User: A tyrosine on one of the target's loops sits among the CDR1 and CDR2 residues of this nanobody. The target is a DUF2147 domain-containing protein from Caulobacter.

Target sequence: METPMLALLLAVSLQAAAPLAGDWVVDLSAKPDQPYFKGMSLRLEADGRVTGSFYDSEIQAGRWKTSKGRTCASFRTTDGQGPYHTSVCQVAEGLEGQTWAEHRNFVFIWRAKPATEADRKAKWW

Starting nanobody: QVQLQESGGGLVQPGGSLRLSCTASESLSDLDYMGWYRQISGKERELVARIWMIGDYTDYSDSVKGRFTITRDNTKNTVYLQMNSLKRGDTAVYYCNAVLKRRGKVYDIWGQGTQVTVSS

Modelled complex:
């Protein structure tokens, strides 16, 4: 019965892929009573590229890696005047990330949860 | 189309205070930022203050920092500019501005302006 153990290990290995991938609602709210949300779509390629969008901007130069038990990505977006740099990791409750708006001189720390069908229909998506 | 309605301008003595209001026709959560520019007679419009809908981030020009405060009230779709310690050099037409990005397009929207005059 050695084949079932090998197949199980291989199956588990194959099923662990793409933990960051998918559609996400990013919570950018300043205060609990001032909600501000934006959509994020991430596609993780086998060669380590990340494609998709964040804040209605195409992801550029995106890379992802699993290391030391953590799966994280880094990428760039733009507001038309300069770069936003994002780092994001998978955590137990979804995603945790931060974005450095270099040309605006601020950093924004955020969390994200999986998007629902209703979220994808929202004005802010 | 987002519309902006300004109010609160007027005549005030040096050292006095005014509060400008700007109400958007849509939720502030649909915008990237709102702010105030001013046009001093004979000069180009210049940034006065800006509030980003992301977080609590605000910008001020050096000439107003410490005297002016920009705030927002999402329940009224309104941004306020509290102007304290006004100087004769603050006399200008003040314009509310809003910017949003929607489906890859940037929309830059302006109010009609409100006059602020600082004079004895």

What surrounds that tyrosine?

Expert: It is Y36, numbering sequentially along each chain without an antibody scheme. The binder's CDR2 rests against it and target L28, F106, F108 and R104, while CDR3 meets target D56. All structures are computed, and every verdict on binding is a prediction, not a measurement. Each candidate is compared with the reference, the best design so far.

User: What do G55->S in CDR2 and K101->F and R103->K in CDR3 do?

Expert: The candidate ranks far lower. In the reference, binder K101 and R103 both meet target D56, and G55 grazes target L28 and A30. No reliable pose emerges, so the cause is unclear.

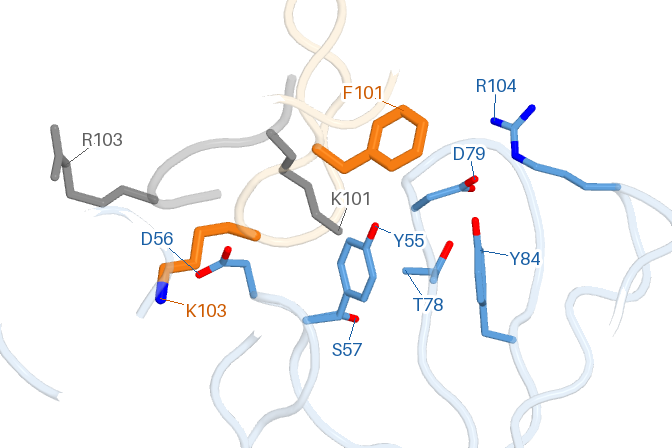
K101->F and R103->K near target D56 and D79, with old side chains gray, new ones orange and target residues blue. The close-ups each come from a single predicted structure, whose polar contacts are dashed; the description keeps to bonds found in a majority of the models.

User: And L31->E in CDR1, with M53->G and G55->L in CDR2?

Expert: They are expected to hurt badly, and the binder cannot be placed with confidence. Binder L31 normally hydrogen-bonds to target Y36 through its backbone, and M53 leans on that tyrosine. Removing hydrophobic side chains there may be costly.

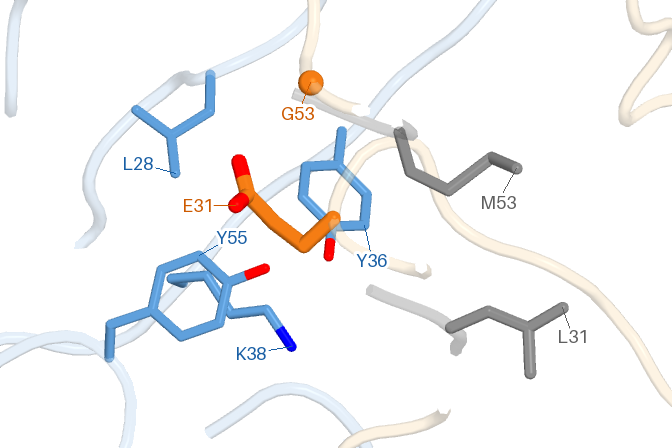
L31->E and M53->G, laid onto the earlier design's pose, near target Y36 and K38.

User: What about L28->V and D30->G in CDR1?

Expert: This candidate also ranks far lower, without a trustworthy pose. The original residues only brush target Y36 and K123, respectively, so contacts don't explain it.

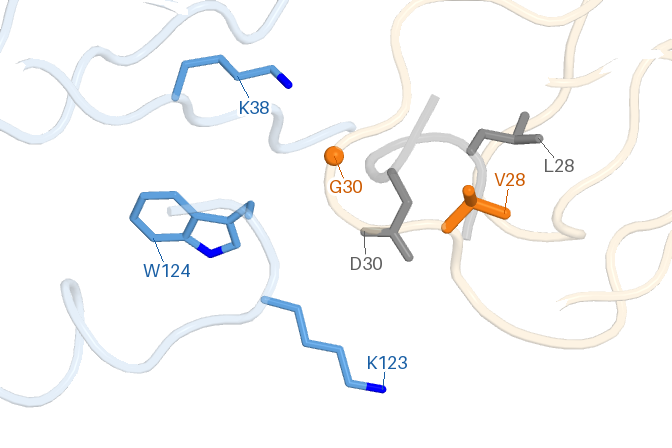
D30->G and L28->V near target K38, K123 and W124.

User: How do D30->E and I54->N fare?

Expert: They rank lower. Binder E30 reaches target K123, but N54 in CDR2 loses the isoleucine's contact with target L28, keeping Y36 and F108. A polar amide probably suits this hydrophobic patch poorly.

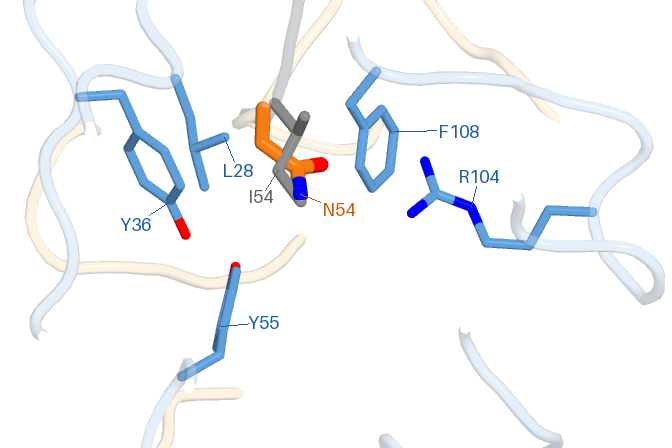
I54->N near target L28, Y36 and F108.

User: Suppose we make S29->F, I54->V and G104->Q, one in each CDR?

Expert: Expect them to hurt greatly. In the reference, binder S29 hydrogen-bonds to the backbone of target P35, I54 sits in the hydrophobic patch, and the backbone of G104 bonds to target D56. With no dependable pose, the fate of those contacts is unknown.

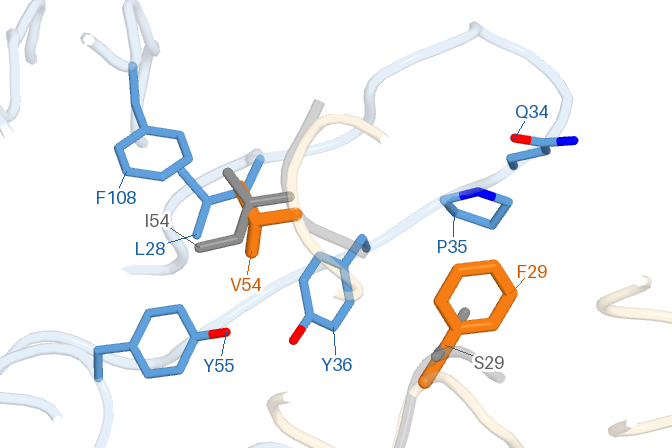
I54->V and S29->F near target P35, Y36 and F108.

User: What happens with G55->L and K101->R?

Expert: The candidate ranks higher and becomes the reference. Where glycine offered little, binder L55 lies against target L28 and F108 and makes a backbone-to-backbone hydrogen bond with that L28, plausibly extending the hydrophobic contact. Binder R101 moves from target D56 to D79 and the backbone of T78. G55->L's earlier poor showing may therefore reflect its companions.

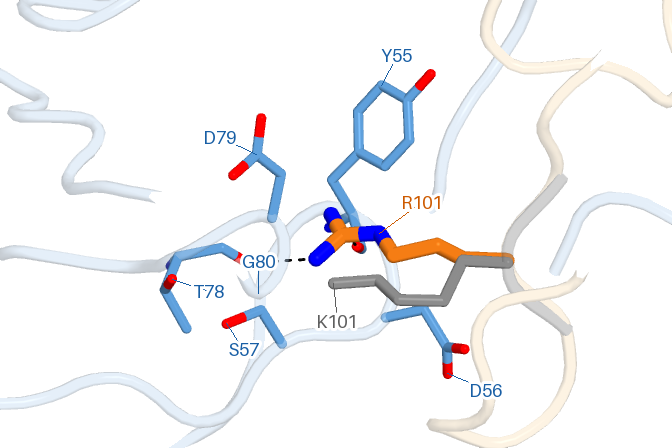
K101->R near target D56, T78 and D79.

User: And W52->F with M53->F in CDR2?

Expert: The ranking is essentially unchanged, so the reference stays. Binder F52 covers target R104 and F106 as tryptophan does, and F53 takes over methionine's contact with target Y36.

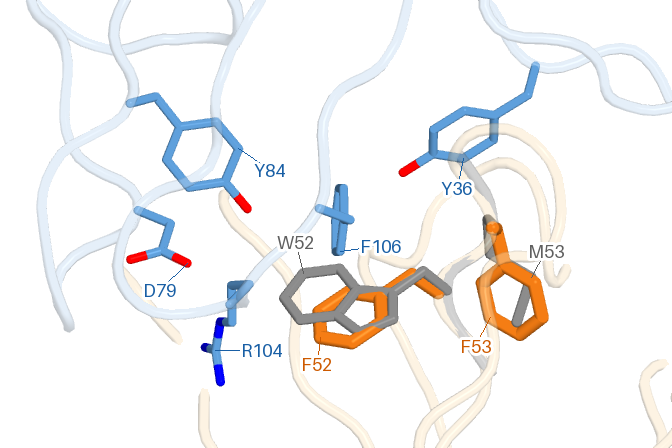
W52->F and M53->F near target Y36, R104 and F106.

User: What about W52->R and Y57->L, also in CDR2?

Expert: That pair ranks far lower. Binder R52 gains a salt bridge with target D79 but puts a positive charge beside target R104, where a ring lay. Binder L57 keeps target F106 but loses the tyrosine's contacts with V107 and F108, and binder L55 loses its backbone bond. Charge repulsion and thinner packing may both contribute.

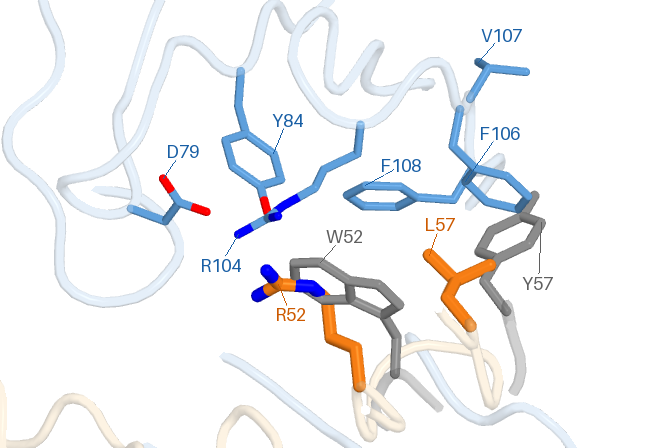
W52->R and Y57->L near target D79, R104 and F106.

User: How do L28->F and R101->K compare?

Expert: They are expected to hurt. Neither residue at binder position 28 touches the target steadily. Binder K101 trades target T78 and D79 for K38, Y55 and D56, while binder S29 loses its bond to target P35. No clear cause stands out.

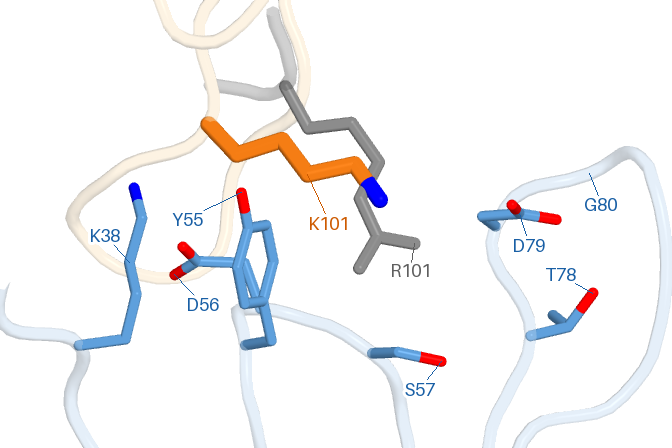
R101->K near target K38, Y55, D56 and D79.

User: And L31->F, I54->L and L55->Q?

Expert: Together they rank much lower. Binder F31 keeps the backbone bond to target Y36, but L54 loses target Y55. Binder Q55 leaves target L28 and F108 for A30 and F106, giving up the backbone bond. Both CDR2 replacements seem to loosen the fit to the hydrophobic patch.

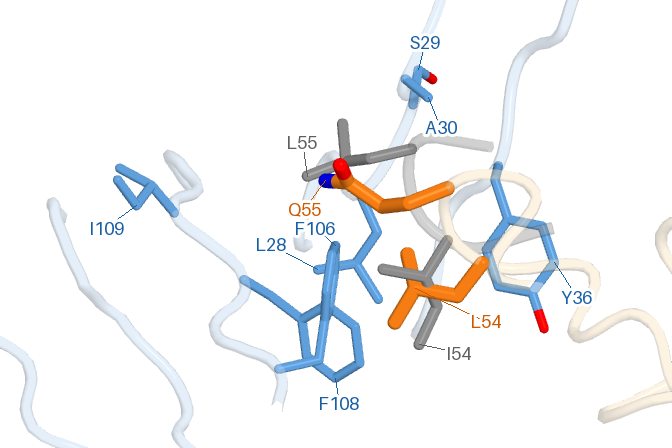
I54->L and L55->Q near target L28, Y36 and F108.

User: What does W52->F do alongside Y57->K?

Expert: The pair is expected to help, and both carry forward. Binder F52 keeps target R104 and releases F106, which binder I54 now touches. Binder K57 still lies on target F106, drops V107 and F108, and hydrogen-bonds to the backbone of target R104. Lysine's long stem and polar tip may suit that combination, though its effect isn't isolated.

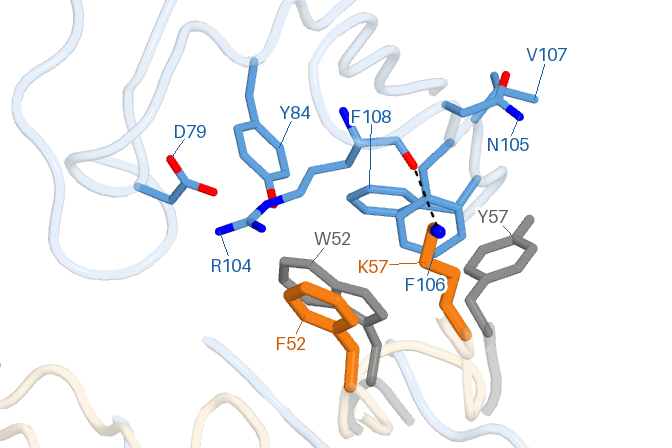
Y57->K and W52->F near target R104, F106 and V107.

User: What about F52->L, L55->S and D56->T in CDR2?

Expert: The candidate ranks far below the reference. Binder L52 still meets target R104, but S55 loses both target F108 and the backbone bond to target L28. Binder T56 leaves target A30 and only skims K31. Serine is probably too small and polar to stand in for leucine.

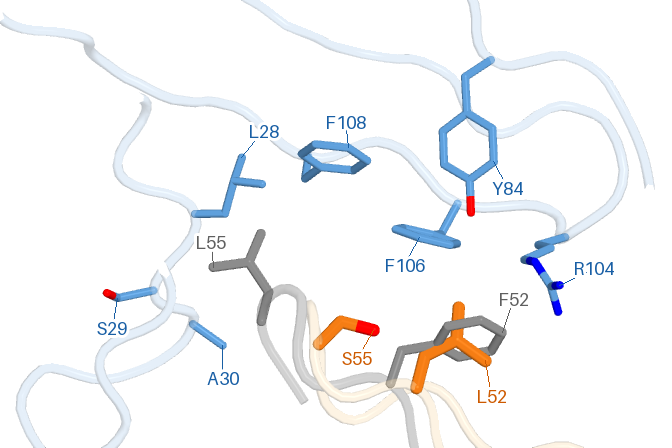
L55->S and F52->L near target L28, R104 and F108.

User: And I54->A, with V106->I in CDR3?

Expert: This ranks lower. Binder A54 retains target L28, Y36 and F108 but no longer reaches Y55 or F106. Binder position 106 has no lasting contact either way, so an underfilled patch is the likelier explanation.

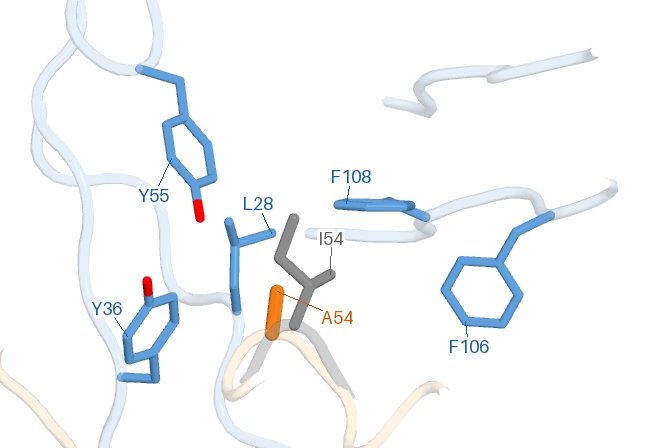
I54->A near target Y36, Y55, F106 and F108.

User: How does the set L28->F, M53->F, R101->K and R103->H do?

Expert: It ranks higher, making it the new reference. Binder F28 grazes target Y36, F53 rests on it as methionine did, and H103 preserves the backbone bond to target D56. Binder K101 now hydrogen-bonds to the backbones of target Y55 and T78 instead of D56. Since L28->F and R101->K ranked lower as a pair, context seems to matter, and no single replacement can take credit.

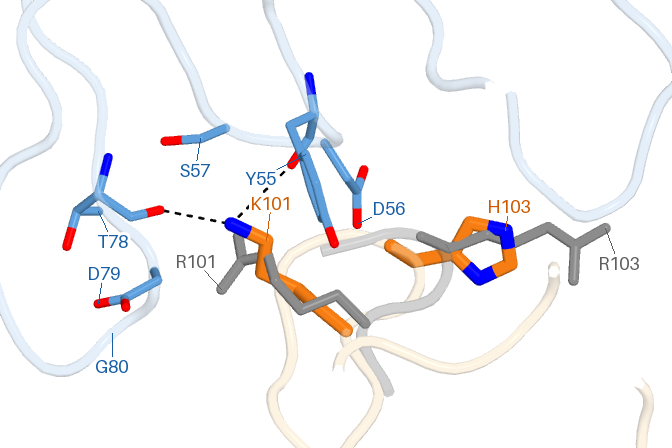
R101->K and R103->H near target Y55, D56 and T78.

User: What about D30->N and D32->Y in CDR1, with V106->L?

Expert: These are expected to help, and the reference takes them all. Binder N30 keeps target K123 and adds a hydrogen bond to the backbone of W124. Binder Y32 keeps target Y55, reaches D79, and hydrogen-bonds to D79 and Y84. Binder L106 settles against target D79 and Q81, where valine scarcely made contact. The longer side chains seem to bring that loop further into the interface.

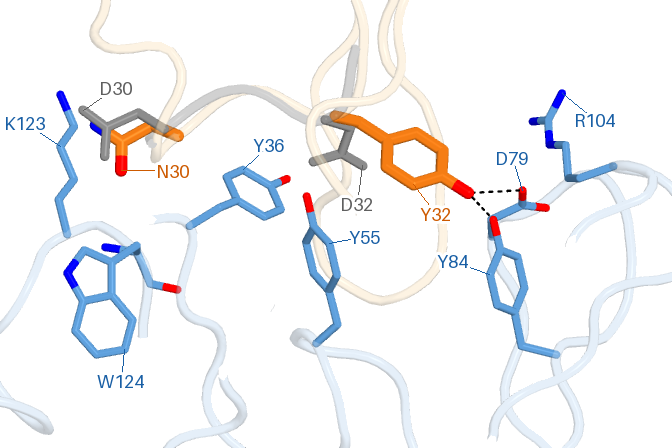
D32->Y and D30->N near target D79, Y84, K123 and W124.

User: And I54->W with H103->F?

Expert: They rank far lower. Binder F103 keeps the backbone bonds to target D56, but W54 swaps target F108 for Y84. Binder L55 and N30 lose their bonds to target L28 and W124, suggesting that the bulky ring displaces the binder.

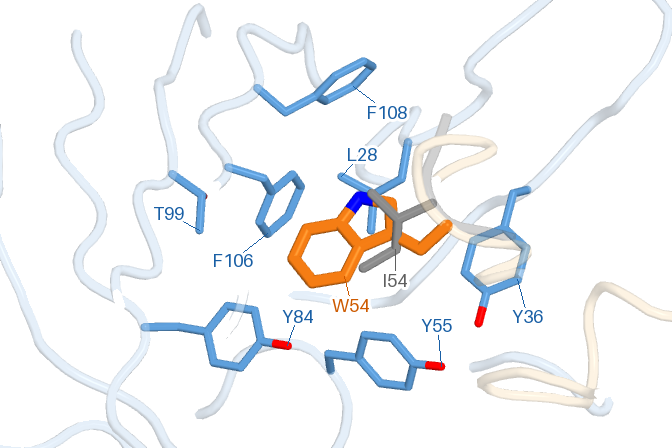
I54->W near target Y36, Y84 and F108.

User: What do Y32->F, G104->L and L106->Y give?

Expert: A lower ranking. Binder F32 keeps its packing but, lacking a hydroxyl, loses the hydrogen bonds to target D79 and Y84. Binder L104 touches target S57 and T78 but forfeits glycine's backbone bonds to D56 and G80. Binder Y106 adds bonds to target D79 and R104, apparently too little to compensate.

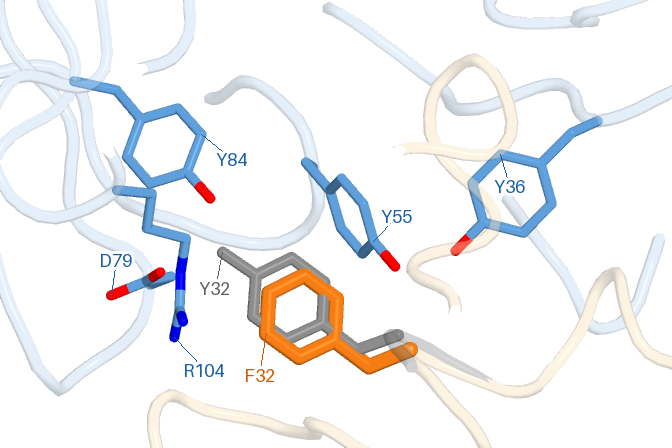
Y32->F near target Y55, D79 and Y84.

User: Which design is best overall?

Expert: The reference completed by D30->N, D32->Y and V106->L. It ranks far above the start, with a confident predicted interface, and also carries L28->F, W52->F, M53->F, G55->L, Y57->K and R103->H. Position 101 is back to lysine.

Final nanobody: QVQLQESGGGLVQPGGSLRLSCTASESFSNLYYMGWYRQISGKERELVARIFFILDKTDYSDSVKGRFTITRDNTKNTVYLQMNSLKRGDTAVYYCNAVLKRHGKLYDIWGQGTQVTVSS

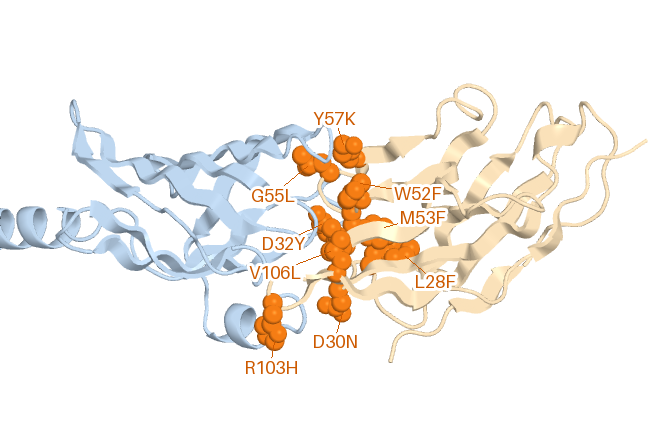
The final complex, with the target pale blue, the binder pale orange and side chains that differ from the start as orange spheres.

User: So what does this target want from a binder?

Expert: The predictions favor hydrophobic CDR2 side chains against target L28, Y36, Y55, F106 and F108: isoleucine at binder position 54, leucine at 55, and phenylalanine or methionine at 53. Near target R104 and F106, they favor an aromatic ring at binder 52 and lysine at 57.

Around target D79, they favor binder Y32 with its hydroxyl, a long basic side chain at binder 101, and leucine at binder 106. Hydrogen bonds involving backbone atoms complete the modelled interface, linking binder L31 to target Y36, binder N30 to target W124, and binder H103 and G104 to target D56.

They disfavor shrinking, enlarging or reshaping binder I54, polar residues at binder 54 or 55, arginine at binder 52, and bulk at binder 104. Because the replacements come in groups, each preference is an inference.